Changing a nanobody against NADH-quinone oxidoreductase subunit F

The target, NADH-quinone oxidoreductase subunit F from Bacillota (possibly a single domain): MIAIEVCVGSSCFLRGAEAVIRILQELVERHGVKAEVTLRGSFCMESCTQGVTIRIGPHLHRGVFPEQVPALFAREVLSELAGGGGEGGR

The starting nanobody, numbered sequentially along its chain: EVQLAESGGGLVEPGGSLRLSCAASGRISSILSMGWGRQAPGKQRELVATIFSDGTIVYVDSVKGRFTISRDNAKNTVYLQMNSLKPEDTAVYYCNALTSNEDGEIQLSWGQGTQVTVSS

Folding the sequences together gives this model.
Amino acid sequence: MIAIEVCVGSSCFLRGAEAVIRILQELVERHGVKAEVTLRGSFCMESCTQGVTIRIGPHLHRGVFPEQVPALFAREVLSELAGGGGEGGR
Amino acid sequence: EVQLAESGGGLVEPGGSLRLSCAASGRISSILSMGWGRQAPGKQRELVATIFSDGTIVYVDSVKGRFTISRDNAKNTVYLQMNSLKPEDTAVYYCNALTSNEDGEIQLSWGQGTQVTVSS
Repeated sequence: MIAIEVCVGSSCFLRGAEAVIRILQELVERHGVKAEVTLRGSFCMESCTQGVTIRIGPHLHRGVFPEQVPALFAREVLSELAGGGGEGGR
Repeated sequence: EVQLAESGGGLVEPGGSLRLSCAASGRISSILSMGWGRQAPGKQRELVATIFSDGTIVYVDSVKGRFTISRDNAKNTVYLQMNSLKPEDTAVYYCNALTSNEDGEIQLSWGQGTQVTVSS
């Protein structure tokens, strides 16, 4: 189970959080990984000046724009599920 | 499992007004935001207006001063008052809702859309 947390505050919304969430939902559905991925929201307490802050598993990504999400998802989610998830202990 | 029902679209002359409504139903633990997006033929869907659970409101620049979003919390319903309509506002308007369950999982939902056409 990989958790993806997206900042959902109004400030982050102006920077594209809705589009980030929409693209993530589309990618989760398209790749059939609903059972392996959970989307969560958090309210950003810090002032962010660029892009959207998201966390994928243990890794924090700042300044994410919607057009970057597909590549980030492939790297952080699909690669992890295909190559490393669950072997040896989980 | 969240259903959104839009209404209020139609044909209107330039300078005219329309009022859209959207009611949310289904399994809803909390609503983080509700709002409207639109999609014109051959274009990507864009956000128009959003109202957040704390009452904060966001508009896209092209509609500021002309469109007003409001909410009736008792009915889980959001409204979009569209004044001074222009031909460039012609699009299918979609209601959206960002909801959360008790475990903190979020879901962004969209309605089926209602057509708004601004033409003389």

All structures and outcomes here are computed, and none is measured by experiment.

Should the binder carry Phe52Tyr in CDR2, its predicted affinity falls sharply from the starting baseline. Phe52 rests against the target's helical Ser10 and Phe13, but with tyrosine the model cannot place the binder reliably. The added hydroxyl may be hard to accommodate there.

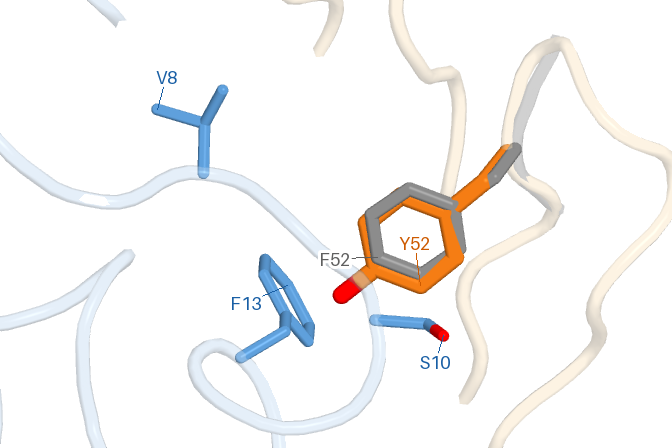
Phe52Tyr overlaid on the baseline pose near target Val8, Ser10 and Phe13, with the old side chain gray, the new one orange and the target blue. Dashes in these pictures mark polar contacts in a single prediction; only those that persist from model to model count as bonds in the text.

In this model, Leu98Lys with Leu108Pro, both in CDR3, leaves the binder far worse at binding. Leu98 contacts target Val8 and Ile21, while Leu108 covers target Glu18, Ile21 and Arg22 and hydrogen-bonds through its backbone to Gln25. No dependable pose emerges. A charge on nonpolar surface or a proline constraining the backbone could each be responsible.

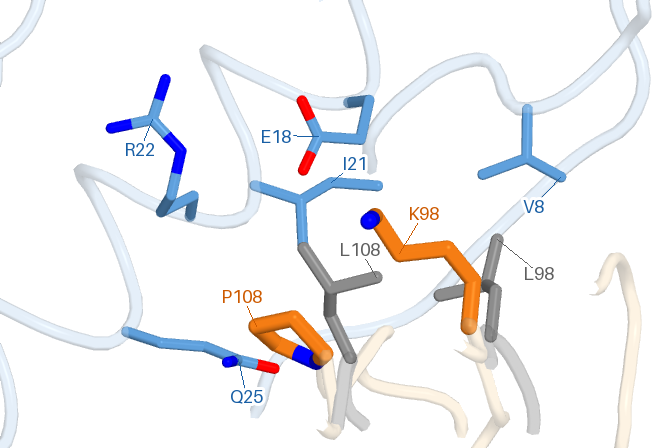
Leu98Lys and Leu108Pro overlaid on the baseline pose near target Val8, Glu18, Ile21, Arg22 and Gln25.

As I read the prediction, Leu32Ile in CDR1 with Ile106Phe in CDR3 is a loss for binding. Residue 32 goes from grazing target Val8 to contacting Phe43. Phe106 keeps isoleucine's backbone hydrogen bond to Leu39 in the target's strand, but trades side-chain contact with Ile21 and Leu39 for Val8. The binder's Leu98 also leaves Ile21, so poorer coverage there may contribute.

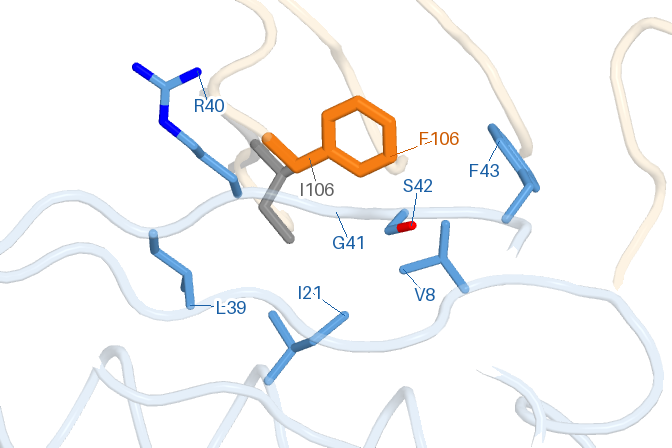
Ile106Phe beside target Val8, Ile21 and Leu39 through Phe43.

Glu105Arg with Leu108Val, both in CDR3, is predicted to weaken binding. Glu105 hydrogen-bonds to target Thr38, whereas arginine leans on Thr38 and bonds to the backbone of target Lys34 and Val37. The shorter Val108 no longer reaches target Arg22, and the binder's Asp103 loses its backbone bond to target Arg40. The new bonds apparently do not compensate.

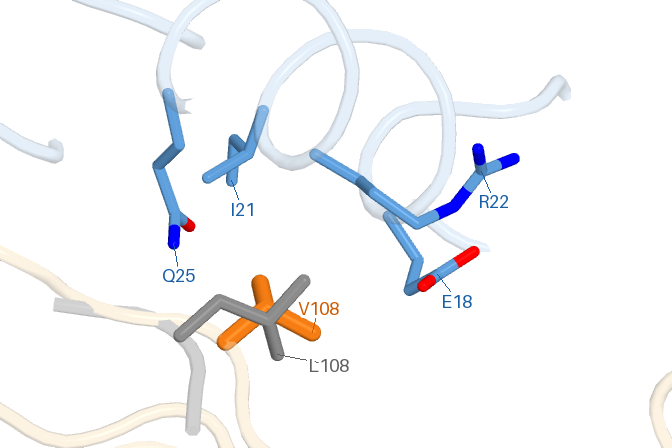
Leu108Val beside target Glu18, Ile21, Arg22 and Gln25.

With Gln107Arg in CDR3, the expected affinity rises, and this design becomes the baseline. Both side chains only brush target Gln25, and the binder's Leu98 loses touch with target Ile21, so the contacts do not explain the gain.

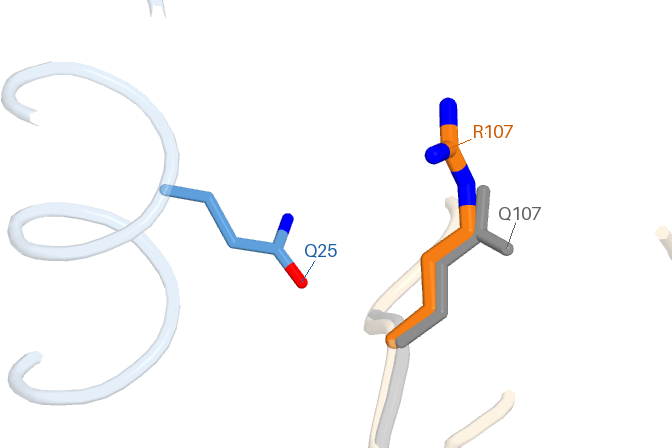
Gln107Arg beside target Gln25.

In this model, Phe52Tyr with Ile106Val appears to make a poorer binder. The pose shifts, taking residue 52 from target Gly9, Ser10 and Phe13 to Leu14 and Arg15, with a hydrogen bond to Glu18. Val106 keeps its backbone bond but loses target Gly41. Again, tyrosine seems ill suited to the site phenylalanine occupies.

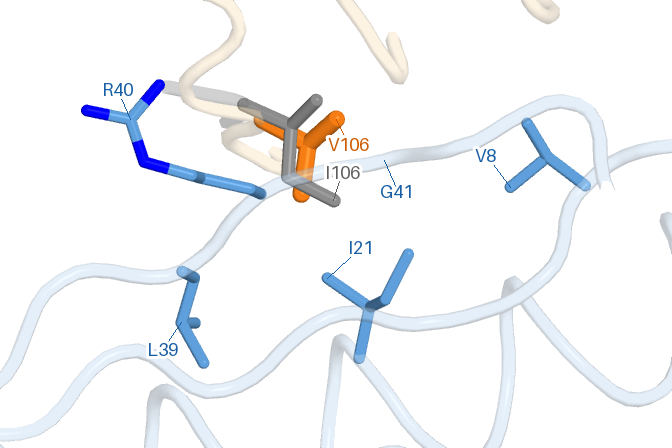
Ile106Val beside target Val8, Ile21, Leu39, Arg40 and Gly41.

The way I see it, Glu105Tyr with Ile106Val is a large predicted loss. In the baseline, Glu105 now only skims the target's strand from Thr38 to Arg40, while Ile106 sits firmly against it. The variant has no trustworthy pose, and I cannot separate the added ring from the shortened neighbor.

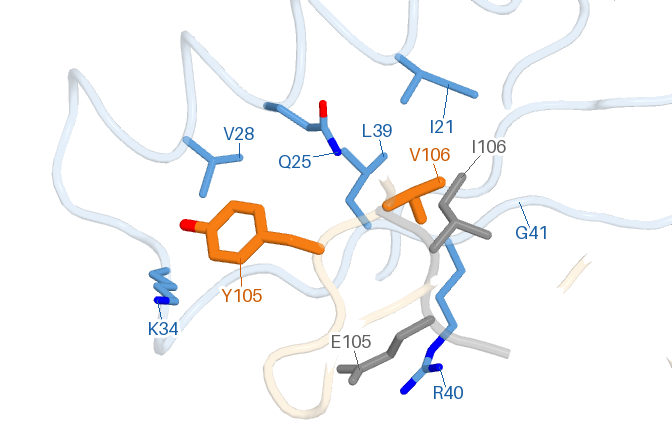
Ile106Val and Glu105Tyr near target Ile21, Gln25, Lys34 and Leu39 through Gly41.

Tyr59Ile in CDR2 with Leu108Met leaves computed binding about unchanged, and the baseline stays. Residue 59 is marginal to target Leu14 either way. Met108 keeps target Glu18, Ile21 and the backbone bond to Gln25, exchanging Arg22 for Phe13. A long, flexible hydrophobic side chain seems a workable stand-in for leucine.

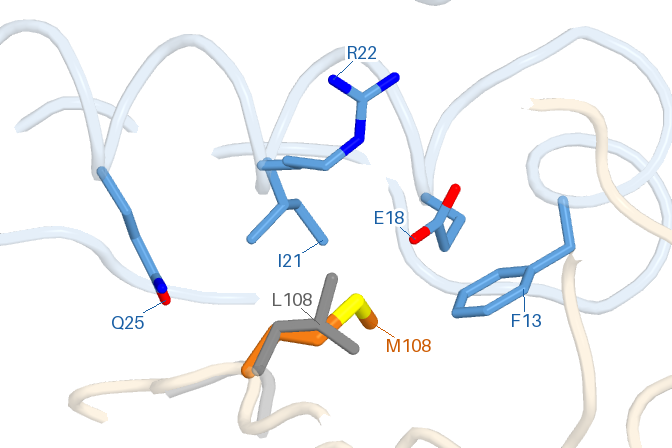
Leu108Met beside target Phe13, Glu18, Ile21, Arg22 and Gln25.

Should the binder carry Tyr59Phe and Ile106Leu, its predicted affinity falls. Residue 59 remains peripheral. Leu106 holds the strand but loses target Ile21, which the binder's Leu98 picks up. The binder's Arg107 also approaches the like-charged target Lys34, and its Phe52 leaves target Gly9. Moving a single branch may be enough to disturb the fit.

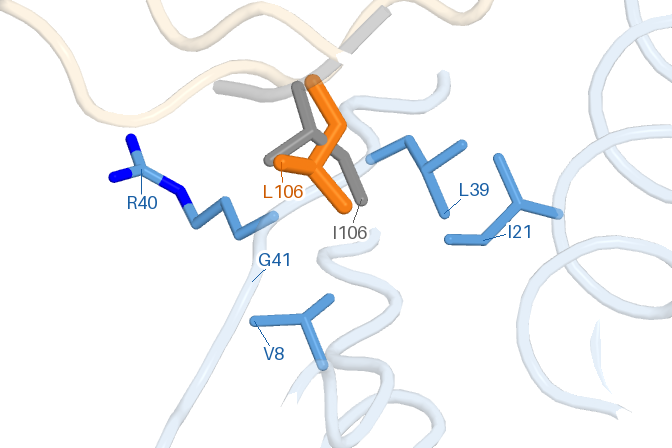
Ile106Leu beside target Val8, Ile21, Leu39, Arg40 and Gly41.

In this model, Asp103Asn with Leu108Ile, both in CDR3, makes binding worse. Asn103 retains the backbone bond to target Arg40, and Ile108 keeps all of leucine's partners. The binder's Phe52 slips off target Gly9, but otherwise the contacts offer little explanation.

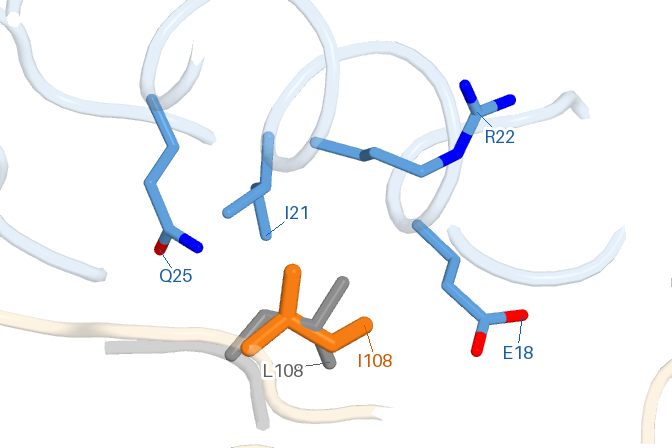
Leu108Ile beside target Glu18, Ile21, Arg22 and Gln25.

To my eye, Val58Ile in CDR2 with Glu105Val is a predicted gain, and both are carried into the baseline. Residue 58 keeps target Leu14 and exchanges Ser10 for Phe13, plausibly a better partner for a larger hydrophobic side chain. Val105 skims the strand as glutamate does, and the binder's Asn96 gains a hydrogen bond to target Glu18. Neither change can be credited alone.

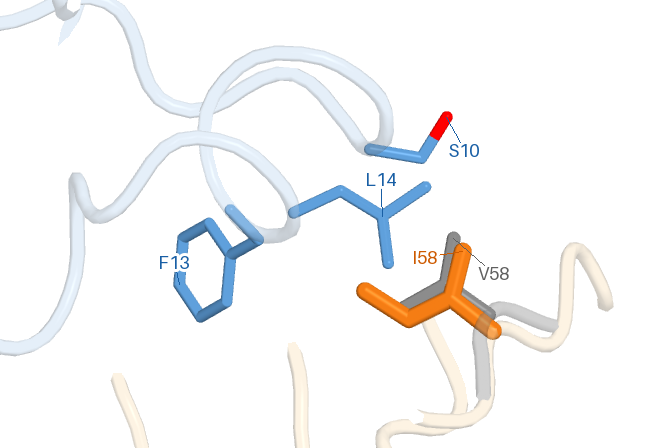
Val58Ile beside target Ser10, Phe13 and Leu14.

Ser33Asp in CDR1 with Asp103Glu greatly weakens modelled binding. Ser33 lies at the edge of target Phe13, and Asp103 bonds through its backbone to target Arg40. The variant cannot be placed with confidence. A carboxylate beside the aromatic ring may be costly, though lengthening residue 103 could also matter.

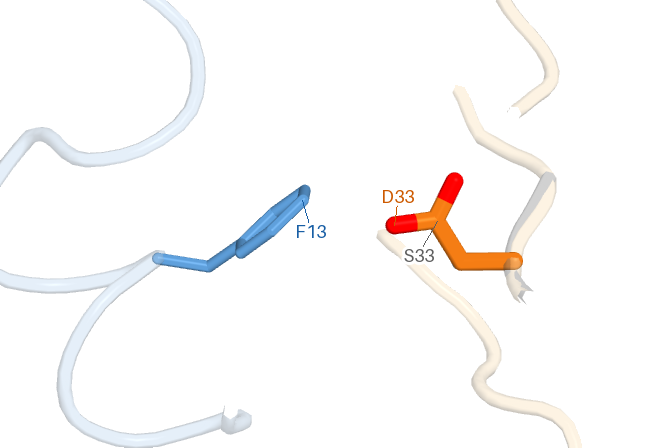
Ser33Asp overlaid on the baseline pose near target Phe13.

With Asp103Ser and Ile106Tyr, the expected affinity drops steeply. Both original residues hydrogen-bond to the target's strand, at Arg40 and Leu39 respectively, and without them the model finds no convincing pose. As with phenylalanine, a ring at 106 may fit poorly, but neither design isolates it.

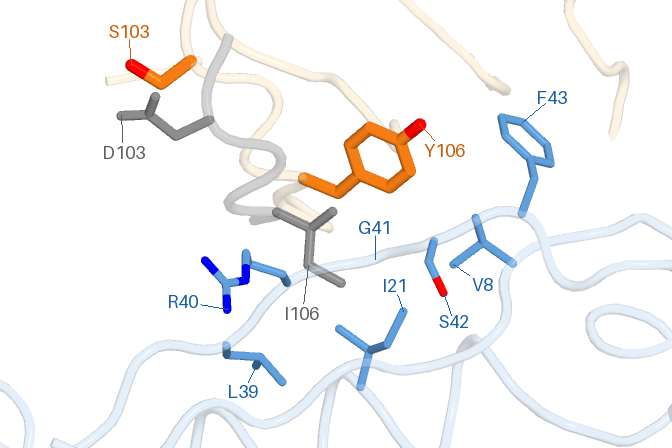
Ile106Tyr and Asp103Ser near target Val8, Ile21 and Leu39 through Phe43.

In this model, Phe52Trp with Ile106Leu appears to leave the binder worse off. Tryptophan keeps target Gly9, Ser10 and Phe13, so its bulk brings no new partner. Leu106 again lacks target Ile21, and the binder's Leu98 loses target Val8, which suggests looser hydrophobic packing.

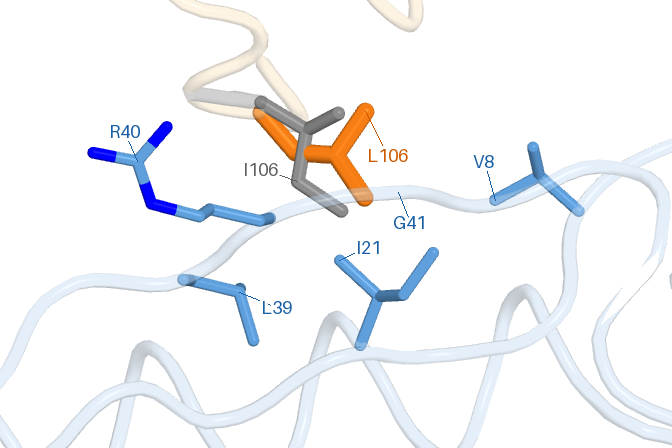
Ile106Leu beside target Val8, Ile21, Leu39, Arg40 and Gly41.

The way I see it, Leu108Thr is a large loss for predicted binding. Threonine keeps target Ile21 and the backbone bond to Gln25, but gives up Arg22 and replaces packing against Glu18 with a hydrogen bond. Since methionine seems tolerated without Arg22, I suspect the cost lies in having less nonpolar bulk against this helix.

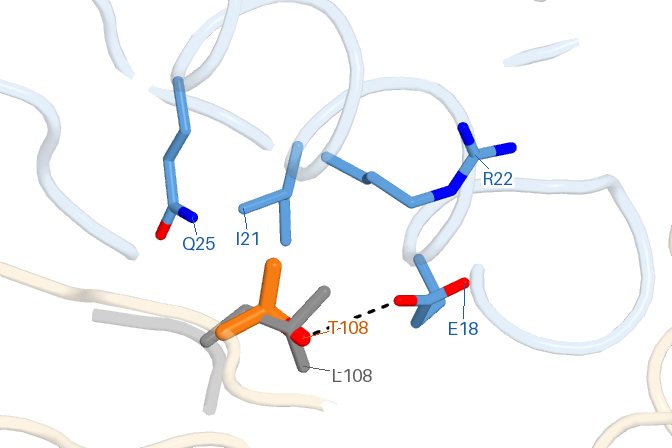
Leu108Thr beside target Glu18, Ile21, Arg22 and Gln25.

Ser33Lys with Ile106Leu is computed to weaken binding severely. Lysine lies against target Phe13 and forms a salt bridge with Glu18, and Leu106 this time keeps Ile21 and adds Val8. However, the binder's Thr50, Phe52 and Leu98 lose target Phe13, Gly9 and Val8, respectively. The new contacts seem to come at the expense of established ones.

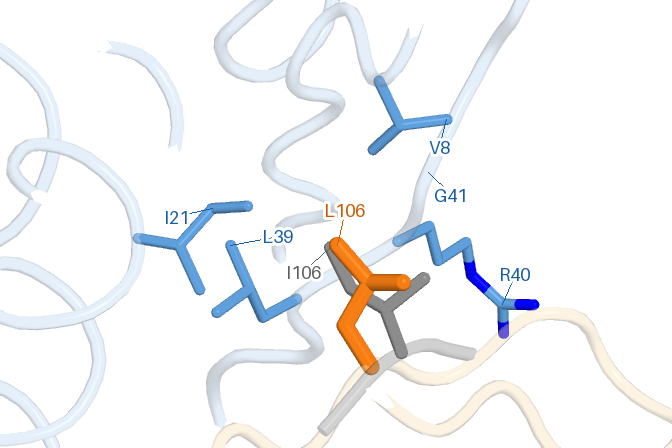
Ile106Leu beside target Val8, Ile21, Leu39, Arg40 and Gly41.

Should the binder carry Leu98Phe, its predicted affinity falls sharply. The ring keeps leucine's current partners, target Val8 and Phe13, and adds Ile21, while the binder's Phe52 loses target Gly9. Crowding is possible, but the contacts do not account for so large a drop.

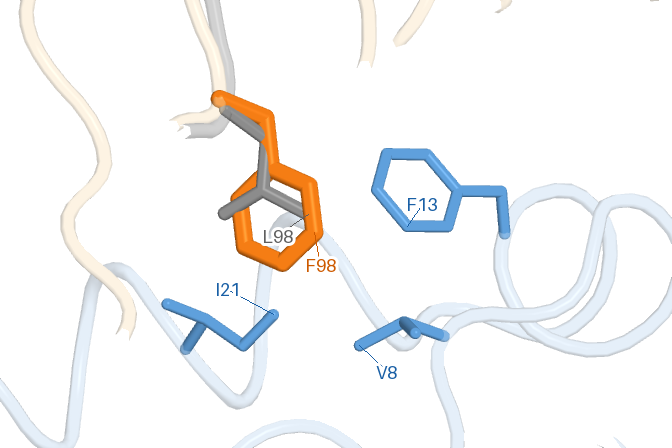
Leu98Phe beside target Val8, Phe13 and Ile21.

In this model, Ser33Asn with Ser53Ile in CDR2 makes a better binder, and both changes are kept. Asparagine settles against target Phe13, which serine only grazes, perhaps filling space without the charge of aspartate or lysine. Residue 53 has no steady target contact before or after, though an indirect contribution cannot be excluded.

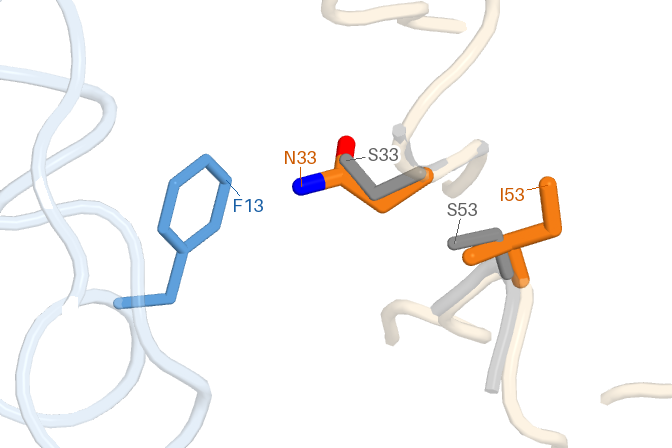
Ser33Asn and Ser53Ile, with target Phe13 shown.

That design is the best overall, with a confidently modelled interface and far better predicted binding than the start. It carries Ser33Asn, Ser53Ile, Val58Ile, Glu105Val and Gln107Arg.

Final sequence: EVQLAESGGGLVEPGGSLRLSCAASGRISSILNMGWGRQAPGKQRELVATIFIDGTIIYVDSVKGRFTISRDNAKNTVYLQMNSLKPEDTAVYYCNALTSNEDGVIRLSWGQGTQVTVSS

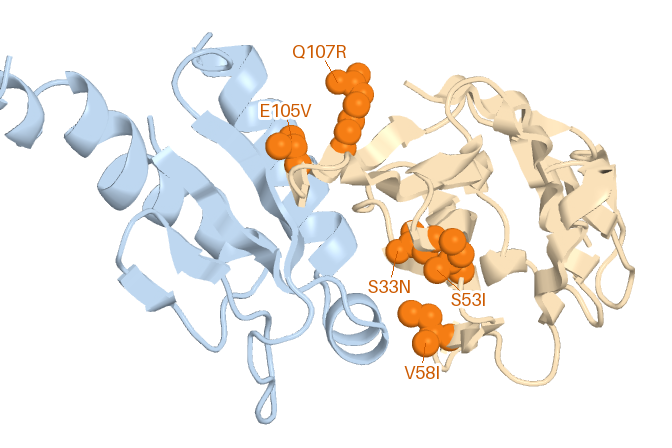
The final complex, with the target pale blue, the binder pale orange and side chains that differ from the start as orange spheres.

The predictions favor a binder that surrounds target Phe13 with uncharged side chains: Asn33, Leu47, Phe52, Ile58 and Leu98. They prefer phenylalanine over tyrosine at 52, and leucine over phenylalanine at 98, next to target Val8. Along the target's strand they favor backbone pairing, from the binder's Gly104 to Gly41 and its Ile106 to Leu39, with the isoleucine side chain reaching Ile21 and Val105 against Thr38. Against the helix bearing Glu18, Ile21 and Arg22, binder position 108 wants leucine or perhaps methionine, with its backbone bonded to target Gln25 and the binder's Asn96 bonded to Glu18. Arginine at 107 is favored for reasons that remain unclear.

The predictions argue against a small polar residue at binder position 108. More tentatively, since these changes come in pairs, they discourage charge at 33 or 98, proline or a β-branched residue at 108, and replacing Asp103 or Ile106. An extra hydrogen bond or salt bridge does not seem worth disturbing the hydrophobic fit.